# Fitting a nanobody to a Coccidioides cyanovirin-N domain

The surface this nanobody covers is built around the target's last strands and C-terminal tail, together with its N-terminal loop and a nearby helical patch. The target is a cyanovirin-N domain-containing protein from Coccidioides, possibly just one domain of the full protein.

Target sequence: MPFRDFQKSSKDIQLLSEHILAAECEVPGGGYNHSEMDLDNCLGDDNGNFQWGGRNFHSHAHNIIFHPDEGVAHVPVLRADLDGGSKQSNVNLGERIGNVNGHLVFRW

Starting nanobody (VHH): EVQLVESGGGLVQPGRSLTLSCAASGFTVSTALTGWYRQAPGKQRELVAAIFKDYTYYADSVKGRFTISRDNAKNSIYLQMNSLRPEDTALYYCAALDQITPKEYWGQGTQVTVSS

Co-folded model of the target and the binder:
Amino acid sequence: MPFRDFQKSSKDIQLLSEHILAAECEVPGGGYNHSEMDLDNCLGDDNGNFQWGGRNFHSHAHNIIFHPDEGVAHVPVLRADLDGGSKQSNVNLGERIGNVNGHLVFRW
Amino acid sequence: EVQLVESGGGLVQPGRSLTLSCAASGFTVSTALTGWYRQAPGKQRELVAAIFKDYTYYADSVKGRFTISRDNAKNSIYLQMNSLRPEDTALYYCAALDQITPKEYWGQGTQVTVSS
């Protein structure tokens, strides 16, 4: 799917204010565009698990940690203790977010 | 109220062409990720083509035969389907994802049948 793995063509990946994904996204022809996406508009809490297509994960989360380049796969992982869960939950943001012509895009 | 209304489906012979249309109301297509999905009986729904700003995507099975386009003035998206094959037979859905809200929207589908 072309609408995934934004990290492979983006740099300076950050989580601002615990819920706003920001990155310098590569544009056609070279260079970068600064793009931001509020994850509260596409992530929720499904009984202690991150839910793609849900909303307002931030208000259900504490101990939020973001690793923009985690593991040997170099993936952007969001971790938190979500309401309804008994252990730390995580999600790879590259699962449903891509870089499309310099814009962070959430996918169906 | 948001609506996506597909039209242009039908029964055609292999090798012929069809144009599918999707008229949107209640939101603006120019700021959305929009596209066409299809689902054949007993199969999973698959993304056929999508458009976002100047970016277009095509599934490998339709590259070179299908073309997606958008008319911002008519708030509509189109799928030009050339060189149709029996395996293109499916219910075709227009879909949109508003990147701001976000909310996903689906049409009811238009049937395309490619048969002798």

All structures and outcomes here are computed rather than measured, so real binding may differ. Numbering runs sequentially along each chain, without an antibody scheme. Edits are always in the binder, and each design is made from and compared with the parent sequence, meaning the best one up to that point.

## CDR1 and CDR2 over the strands and termini

Design 1 is L33K/A50Y/F52W. In the parent sequence, Leu33 of CDR1 rests against target Phe3 and Trp108. In CDR2, Ala50 meets target Phe3, and Phe52 covers target Val100 and Val105. As long as these edits are included, the binder is predicted to fall far short of the parent sequence, so they are dropped. The variant has no reliable placement on the target. A charge and two larger rings may be too much for this close, nonpolar patch, but their effects cannot be separated.

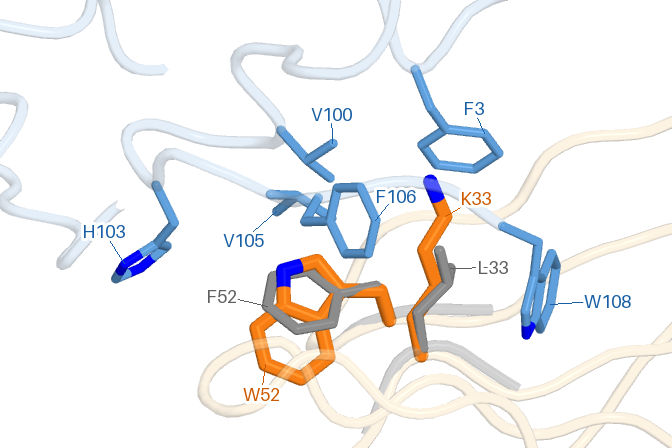
L33K and F52W laid onto the parent's pose, with old side chains in gray, new ones in orange and target residues, including Phe3, Val100, Val105 and Trp108, in blue. Here and below, any dashes link polar atoms that lie close in one sampled model; some don't hold up in repeat predictions, and the text doesn't count them.

## The flanks covered by CDR3 and CDR2

Design 2, I100W/P102N/E104D, changes CDR3. Binder Pro102 sits against target Asn41, Cys42 and Phe106, while binder Ile100 and Glu104 only graze target Asn41 and Trp108, respectively. With these edits, the modelled association seems to deteriorate, and none is kept. The new contacts are uncertain. Polar asparagine may suit the partly nonpolar site poorly, though either companion edit could be responsible.

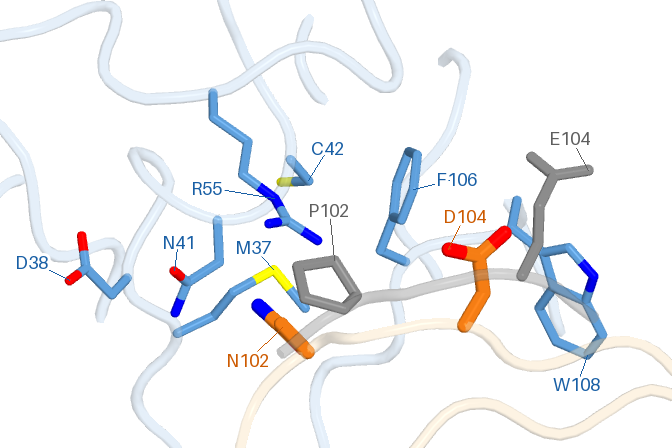
P102N and E104D, with target residues including Met37, Asn41, Cys42, Phe106 and Trp108.

Design 3 is Y55H, at a CDR2 tyrosine that touches target Pro2, Phe3, Val100 and Asn101. This variant is predicted to bind less tightly than the parent sequence, so tyrosine stays. No dependable binding geometry emerges, but histidine's smaller, more polar ring would plausibly cover this mostly hydrophobic surface less well.

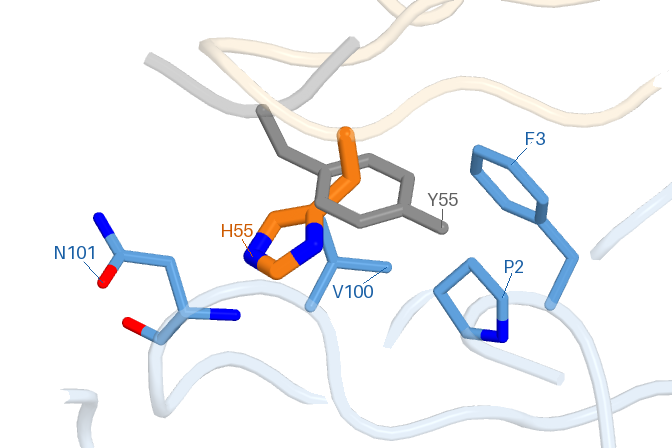
Y55H beside target Pro2, Phe3, Val100 and Asn101.

Design 4, E104V, replaces the CDR3 glutamate that brushes target Trp108. If we introduce it, we can expect looser binding, so glutamate stays. The variant cannot be placed with confidence, and the original light contact does not explain the loss. The charge may matter, or a branched side chain may disturb the loop.

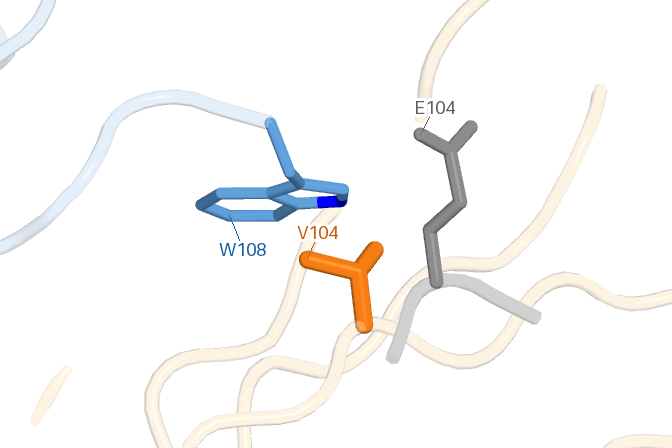
E104V near target Trp108.

Design 5 is K103Y, at a CDR3 lysine with no consistent target contact. Given this edit, the model expects improved binding, and it joins the parent sequence. Binder Tyr103 lies against target Arg55 and hydrogen-bonds to it. Elsewhere, target Trp108 gains a contact with binder Ala50 but loses its hydrogen bond to the backbone of binder Ala96. The likely benefit is that an aromatic ring makes a better neighbour for arginine than another positive charge does.

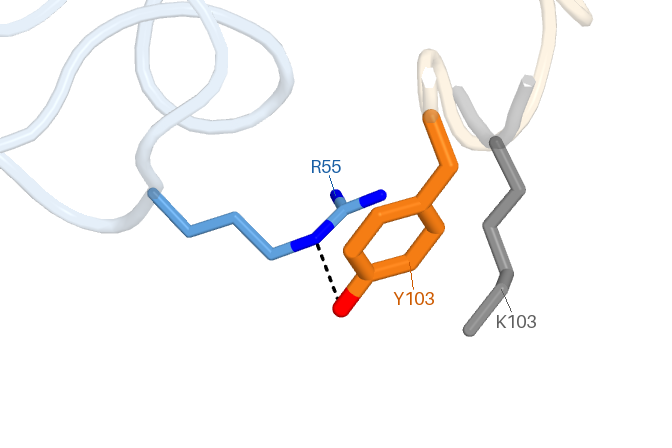
K103Y with target Arg55.

## CDR2 against target Phe3 and the valines

Design 6 is A50L, at the CDR2 alanine now touching both target Phe3 and Trp108. As long as leucine is there, the binder is expected to underperform the parent sequence by a wide margin, so alanine stays. The model finds no convincing arrangement of the complex. Probably the space beside those two rings admits a methyl group and little more.

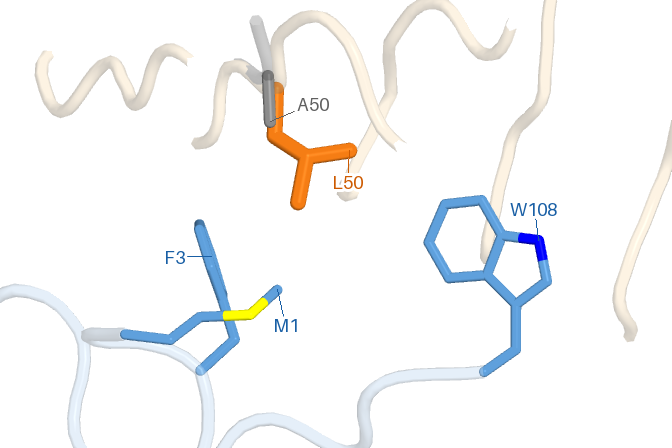
A50L with target Met1, Phe3 and Trp108.

Design 7, F52Y, adds a hydroxyl to the CDR2 ring covering target Val100 and Val105. With this edit, the predicted association seems to hold, and the parent sequence keeps phenylalanine. Tyrosine covers the same two valines, which suggests that the ring does the work and the hydroxyl is simply tolerated.

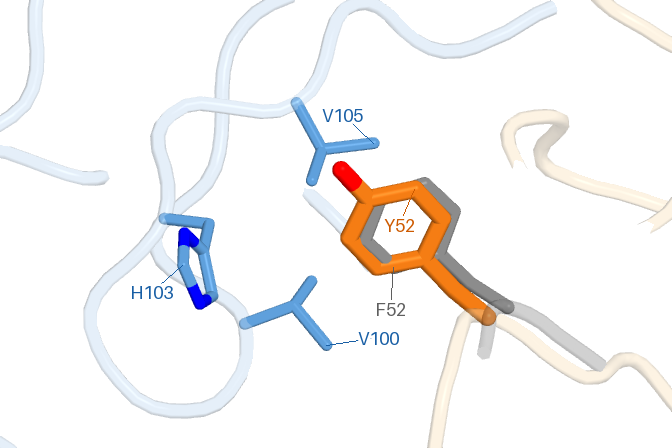
F52Y beside target Val100, His103 and Val105.

## Around the target's tail and N-terminal loop

Design 8 is L97Q. This CDR3 leucine lies along target Phe106, Arg107 and Trp108. The glutamine variant is predicted to bind far less tightly than the parent sequence and is discarded. Its contacts cannot be assigned reliably. An amide costs more to strip of water than leucine does, and a site flanked by aromatic residues may not repay that cost.

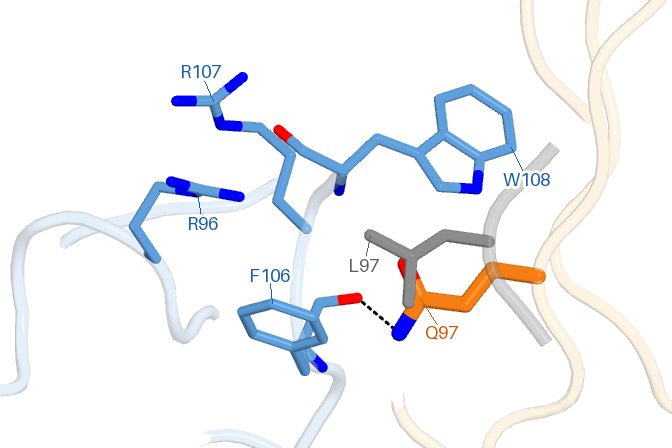
L97Q with target Arg96, Phe106, Arg107 and Trp108.

Design 9, L97N, puts a shorter amide in place of the same leucine on the target's tail. If we introduce it, the prediction is much looser binding, and leucine again stays. There is no trustworthy bound structure to inspect. Asparagine branches much as leucine does, so the two amide results point toward a need for hydrophobic character here.

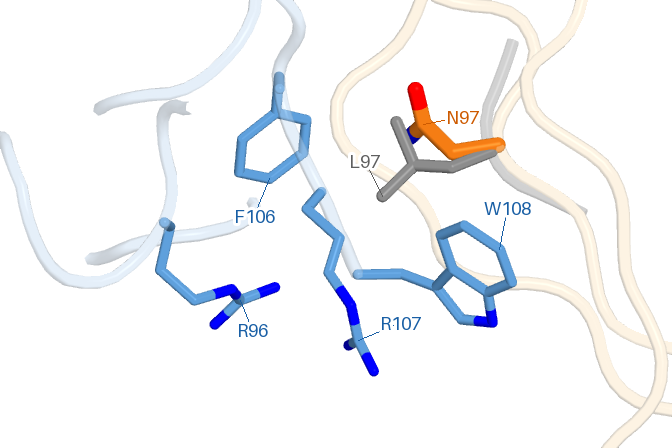
L97N with target Arg96, Phe106, Arg107 and Trp108.

Design 10 is L33F/Y103F/E104D. In the current parent sequence, Leu33 touches target Phe3, Val105, Arg107 and Trp108. Binder Tyr103 hydrogen-bonds to and leans on target Arg55, and binder Glu104 rests on target Trp108. Given these edits, the model expects greatly diminished binding, and all are dropped. The variant's placement is unresolved. Crowding at binder position 33, loss of the tyrosine hydroxyl and the shorter reach of aspartate are all possible causes.

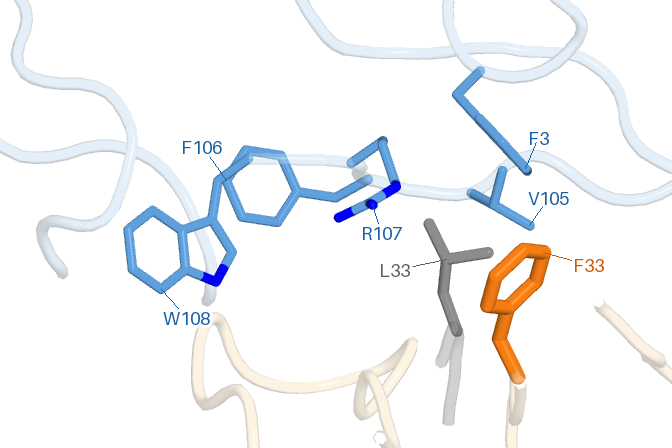
L33F among target Phe3, Val105, Phe106, Arg107 and Trp108.

Design 11 is Y55M, at the CDR2 tyrosine that now contacts target Phe3 and Val100. As long as this edit is included, the binder is predicted to underperform the parent sequence, which keeps tyrosine. Methionine touches target Val100 and Asn101 but loses target Phe3. Taken with the histidine result, this suggests that a large aromatic ring is better at spanning the target's N-terminal loop and strand.

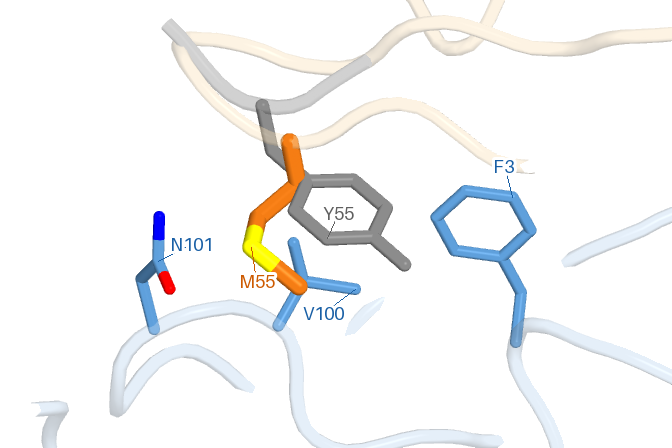
Y55M beside target Phe3, Val100 and Asn101.

Design 12 is T34F/A50V/Y103D. Thr34 of CDR1 only skims target Trp108, binder Ala50 meets target Phe3 and Trp108, and binder Tyr103 engages target Arg55. With these edits, the computed association seems to deteriorate sharply, and none is carried forward. No clear docking arrangement survives. Aspartate might look like a natural partner for arginine, but it cannot be judged in this company: valine may crowd the alanine's site, and phenylalanine may strain the binder's own fold.

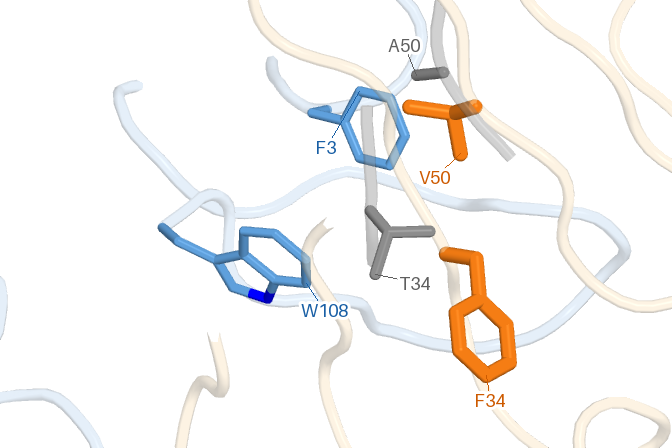
A50V and T34F with target Phe3 and Trp108.

## CDR3 between the helical patch and the tail

Design 13 is I100L, at a CDR3 residue that hardly reaches target Asn41. This variant is predicted to bind about as tightly as the parent sequence, which remains unchanged. Leucine makes the same glancing contact, so there is probably little target surface here to distinguish the two isomers.

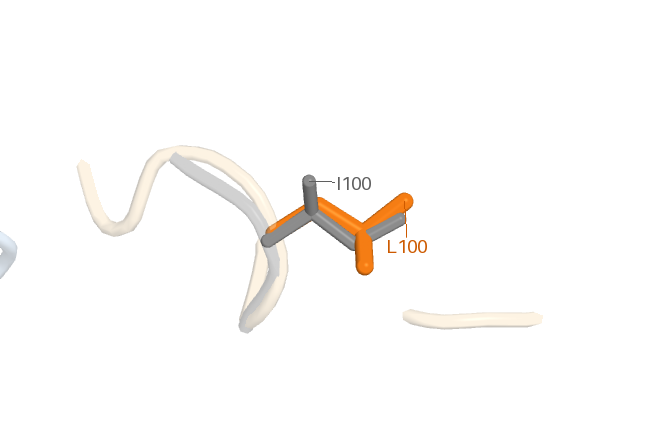
I100L, with no target residue close enough to be drawn.

Design 14 is T34M/L97N/P102L. Binder Thr34 grazes target Trp108, binder Leu97 lies along target Phe106, Arg107 and Trp108, and binder Pro102 meets target Asn41, Cys42 and Phe106. If we introduce all three edits, we see much tighter predicted binding, and this becomes the parent sequence.

Binder Leu102 keeps the proline's contacts and also reaches target Met37, plausibly filling a hydrophobic site more completely. Binder Asn97 stays on the tail and forms hydrogen bonds with target Trp108, including its backbone. The backbone of binder Thr101 regains a hydrogen bond to target Arg55 seen in the starting design. Binder Met34 still only grazes target Trp108, so any effect it has is probably indirect. The asparagine's new bonds are tempting to credit, but that edit alone was strongly disfavored, and this design does not isolate it.

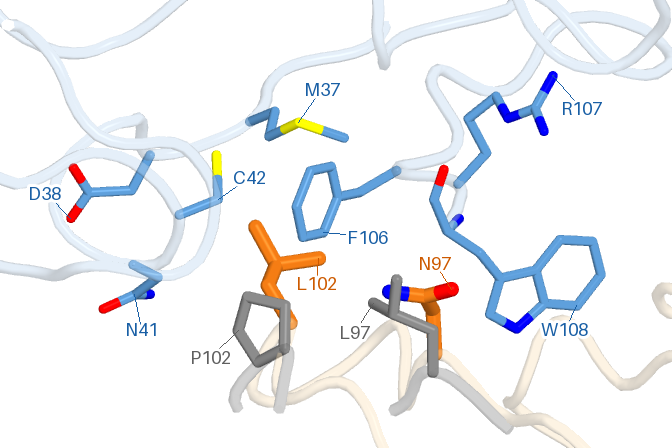
P102L and L97N, with target residues including Met37, Asn41, Cys42, Phe106 and Trp108.

Design 15, N97L, restores leucine where asparagine lies on the tail and hydrogen-bonds to target Trp108. Given this edit, the model expects improved binding, and it is carried forward. Leucine gives up those bonds but still contacts target Phe106, Arg107 and Trp108, and the backbone of binder Ala96 recovers its hydrogen bond to that tryptophan. Nonpolar packing appears to be worth more here than the amide's bonds. The preceding gain therefore seems to belong to T34M, P102L or both.

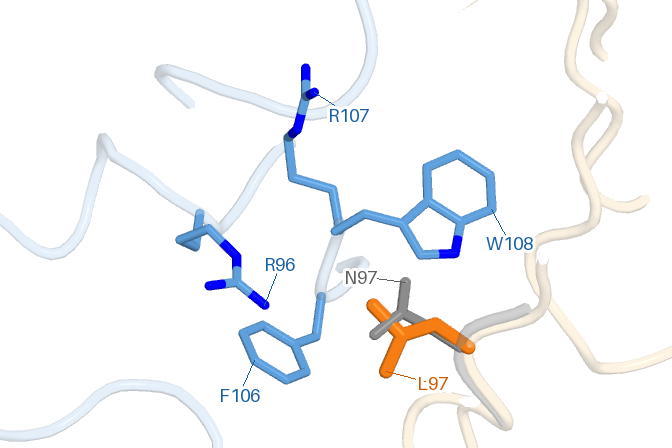
N97L with target Arg96, Phe106, Arg107 and Trp108.

## The aromatic face of CDR2

Design 16 is F52K, at the ring that now covers target Val100, His103 and Val105. The lysine variant is predicted to bind far less tightly than the parent sequence and is dropped. The model cannot settle on a position for it. The likely problem is trading a flat hydrophobic face for a flexible, charged side chain that the target's valines cannot stabilize.

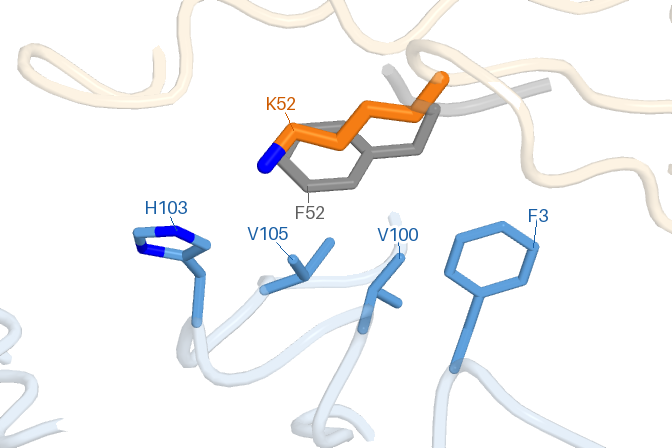
F52K with target Phe3, Val100, His103 and Val105.

Design 17, Y57F, removes the hydroxyl from a CDR2 tyrosine resting on target Pro2 and Phe3. With this edit included, the binder is expected to track the parent sequence closely, and tyrosine is retained. Phenylalanine makes the same contacts, so the ring seems to be sufficient.

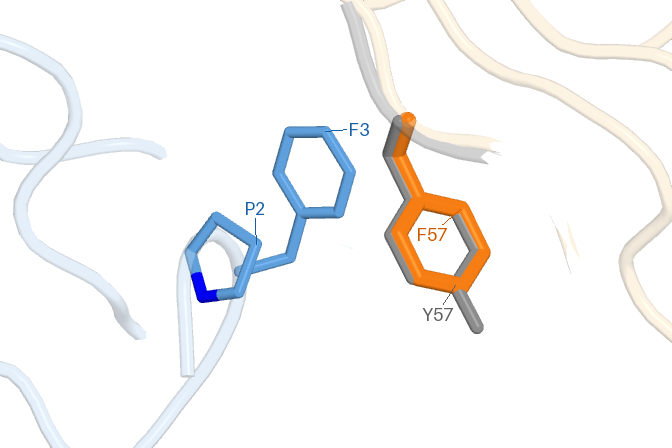
Y57F beside target Pro2 and Phe3.

## The interface as a whole

The best overall is design 15, which carries T34M/P102L/K103Y relative to the start. It is predicted to bind far better than the starting nanobody, and its interface is modelled with confidence.

Final sequence: EVQLVESGGGLVQPGRSLTLSCAASGFTVSTALMGWYRQAPGKQRELVAAIFKDYTYYADSVKGRFTISRDNAKNSIYLQMNSLRPEDTALYYCAALDQITLYEYWGQGTQVTVSS

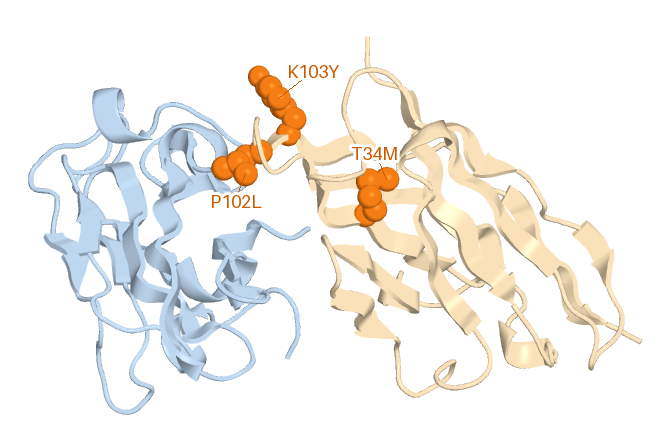
The whole final complex, with the target in pale blue, the binder in pale orange and the side chains that differ from the start as orange spheres.

The predictions favor a binder that encloses target Trp108 and covers the neighbouring target Phe3 with closely fitted, mostly nonpolar side chains. Binder Leu33, Ala50, Ala95 and Leu97 surround the tryptophan, helped by framework Tyr37, Leu47 and Trp106. Leucine is preferred over either amide at binder position 97, and position 50 is best kept small.

Over the target's valines and N-terminal loop, the predictions favor six-membered aromatic rings: phenylalanine or tyrosine at binder positions 52 and 57, and tyrosine at 55. In CDR3, they favor Tyr103 against target Arg55 and Leu102 reaching target Met37, although that leucine was only tested alongside binder Met34. Binder Glu104, which forms a salt bridge with target Arg96 in the final model, appears worth keeping, while binder position 100 accepts isoleucine or leucine.

What the predictions discourage is charge or amides on the hydrophobic contacts, extra bulk at binder position 50, and giving up the aromatic coverage of CDR2.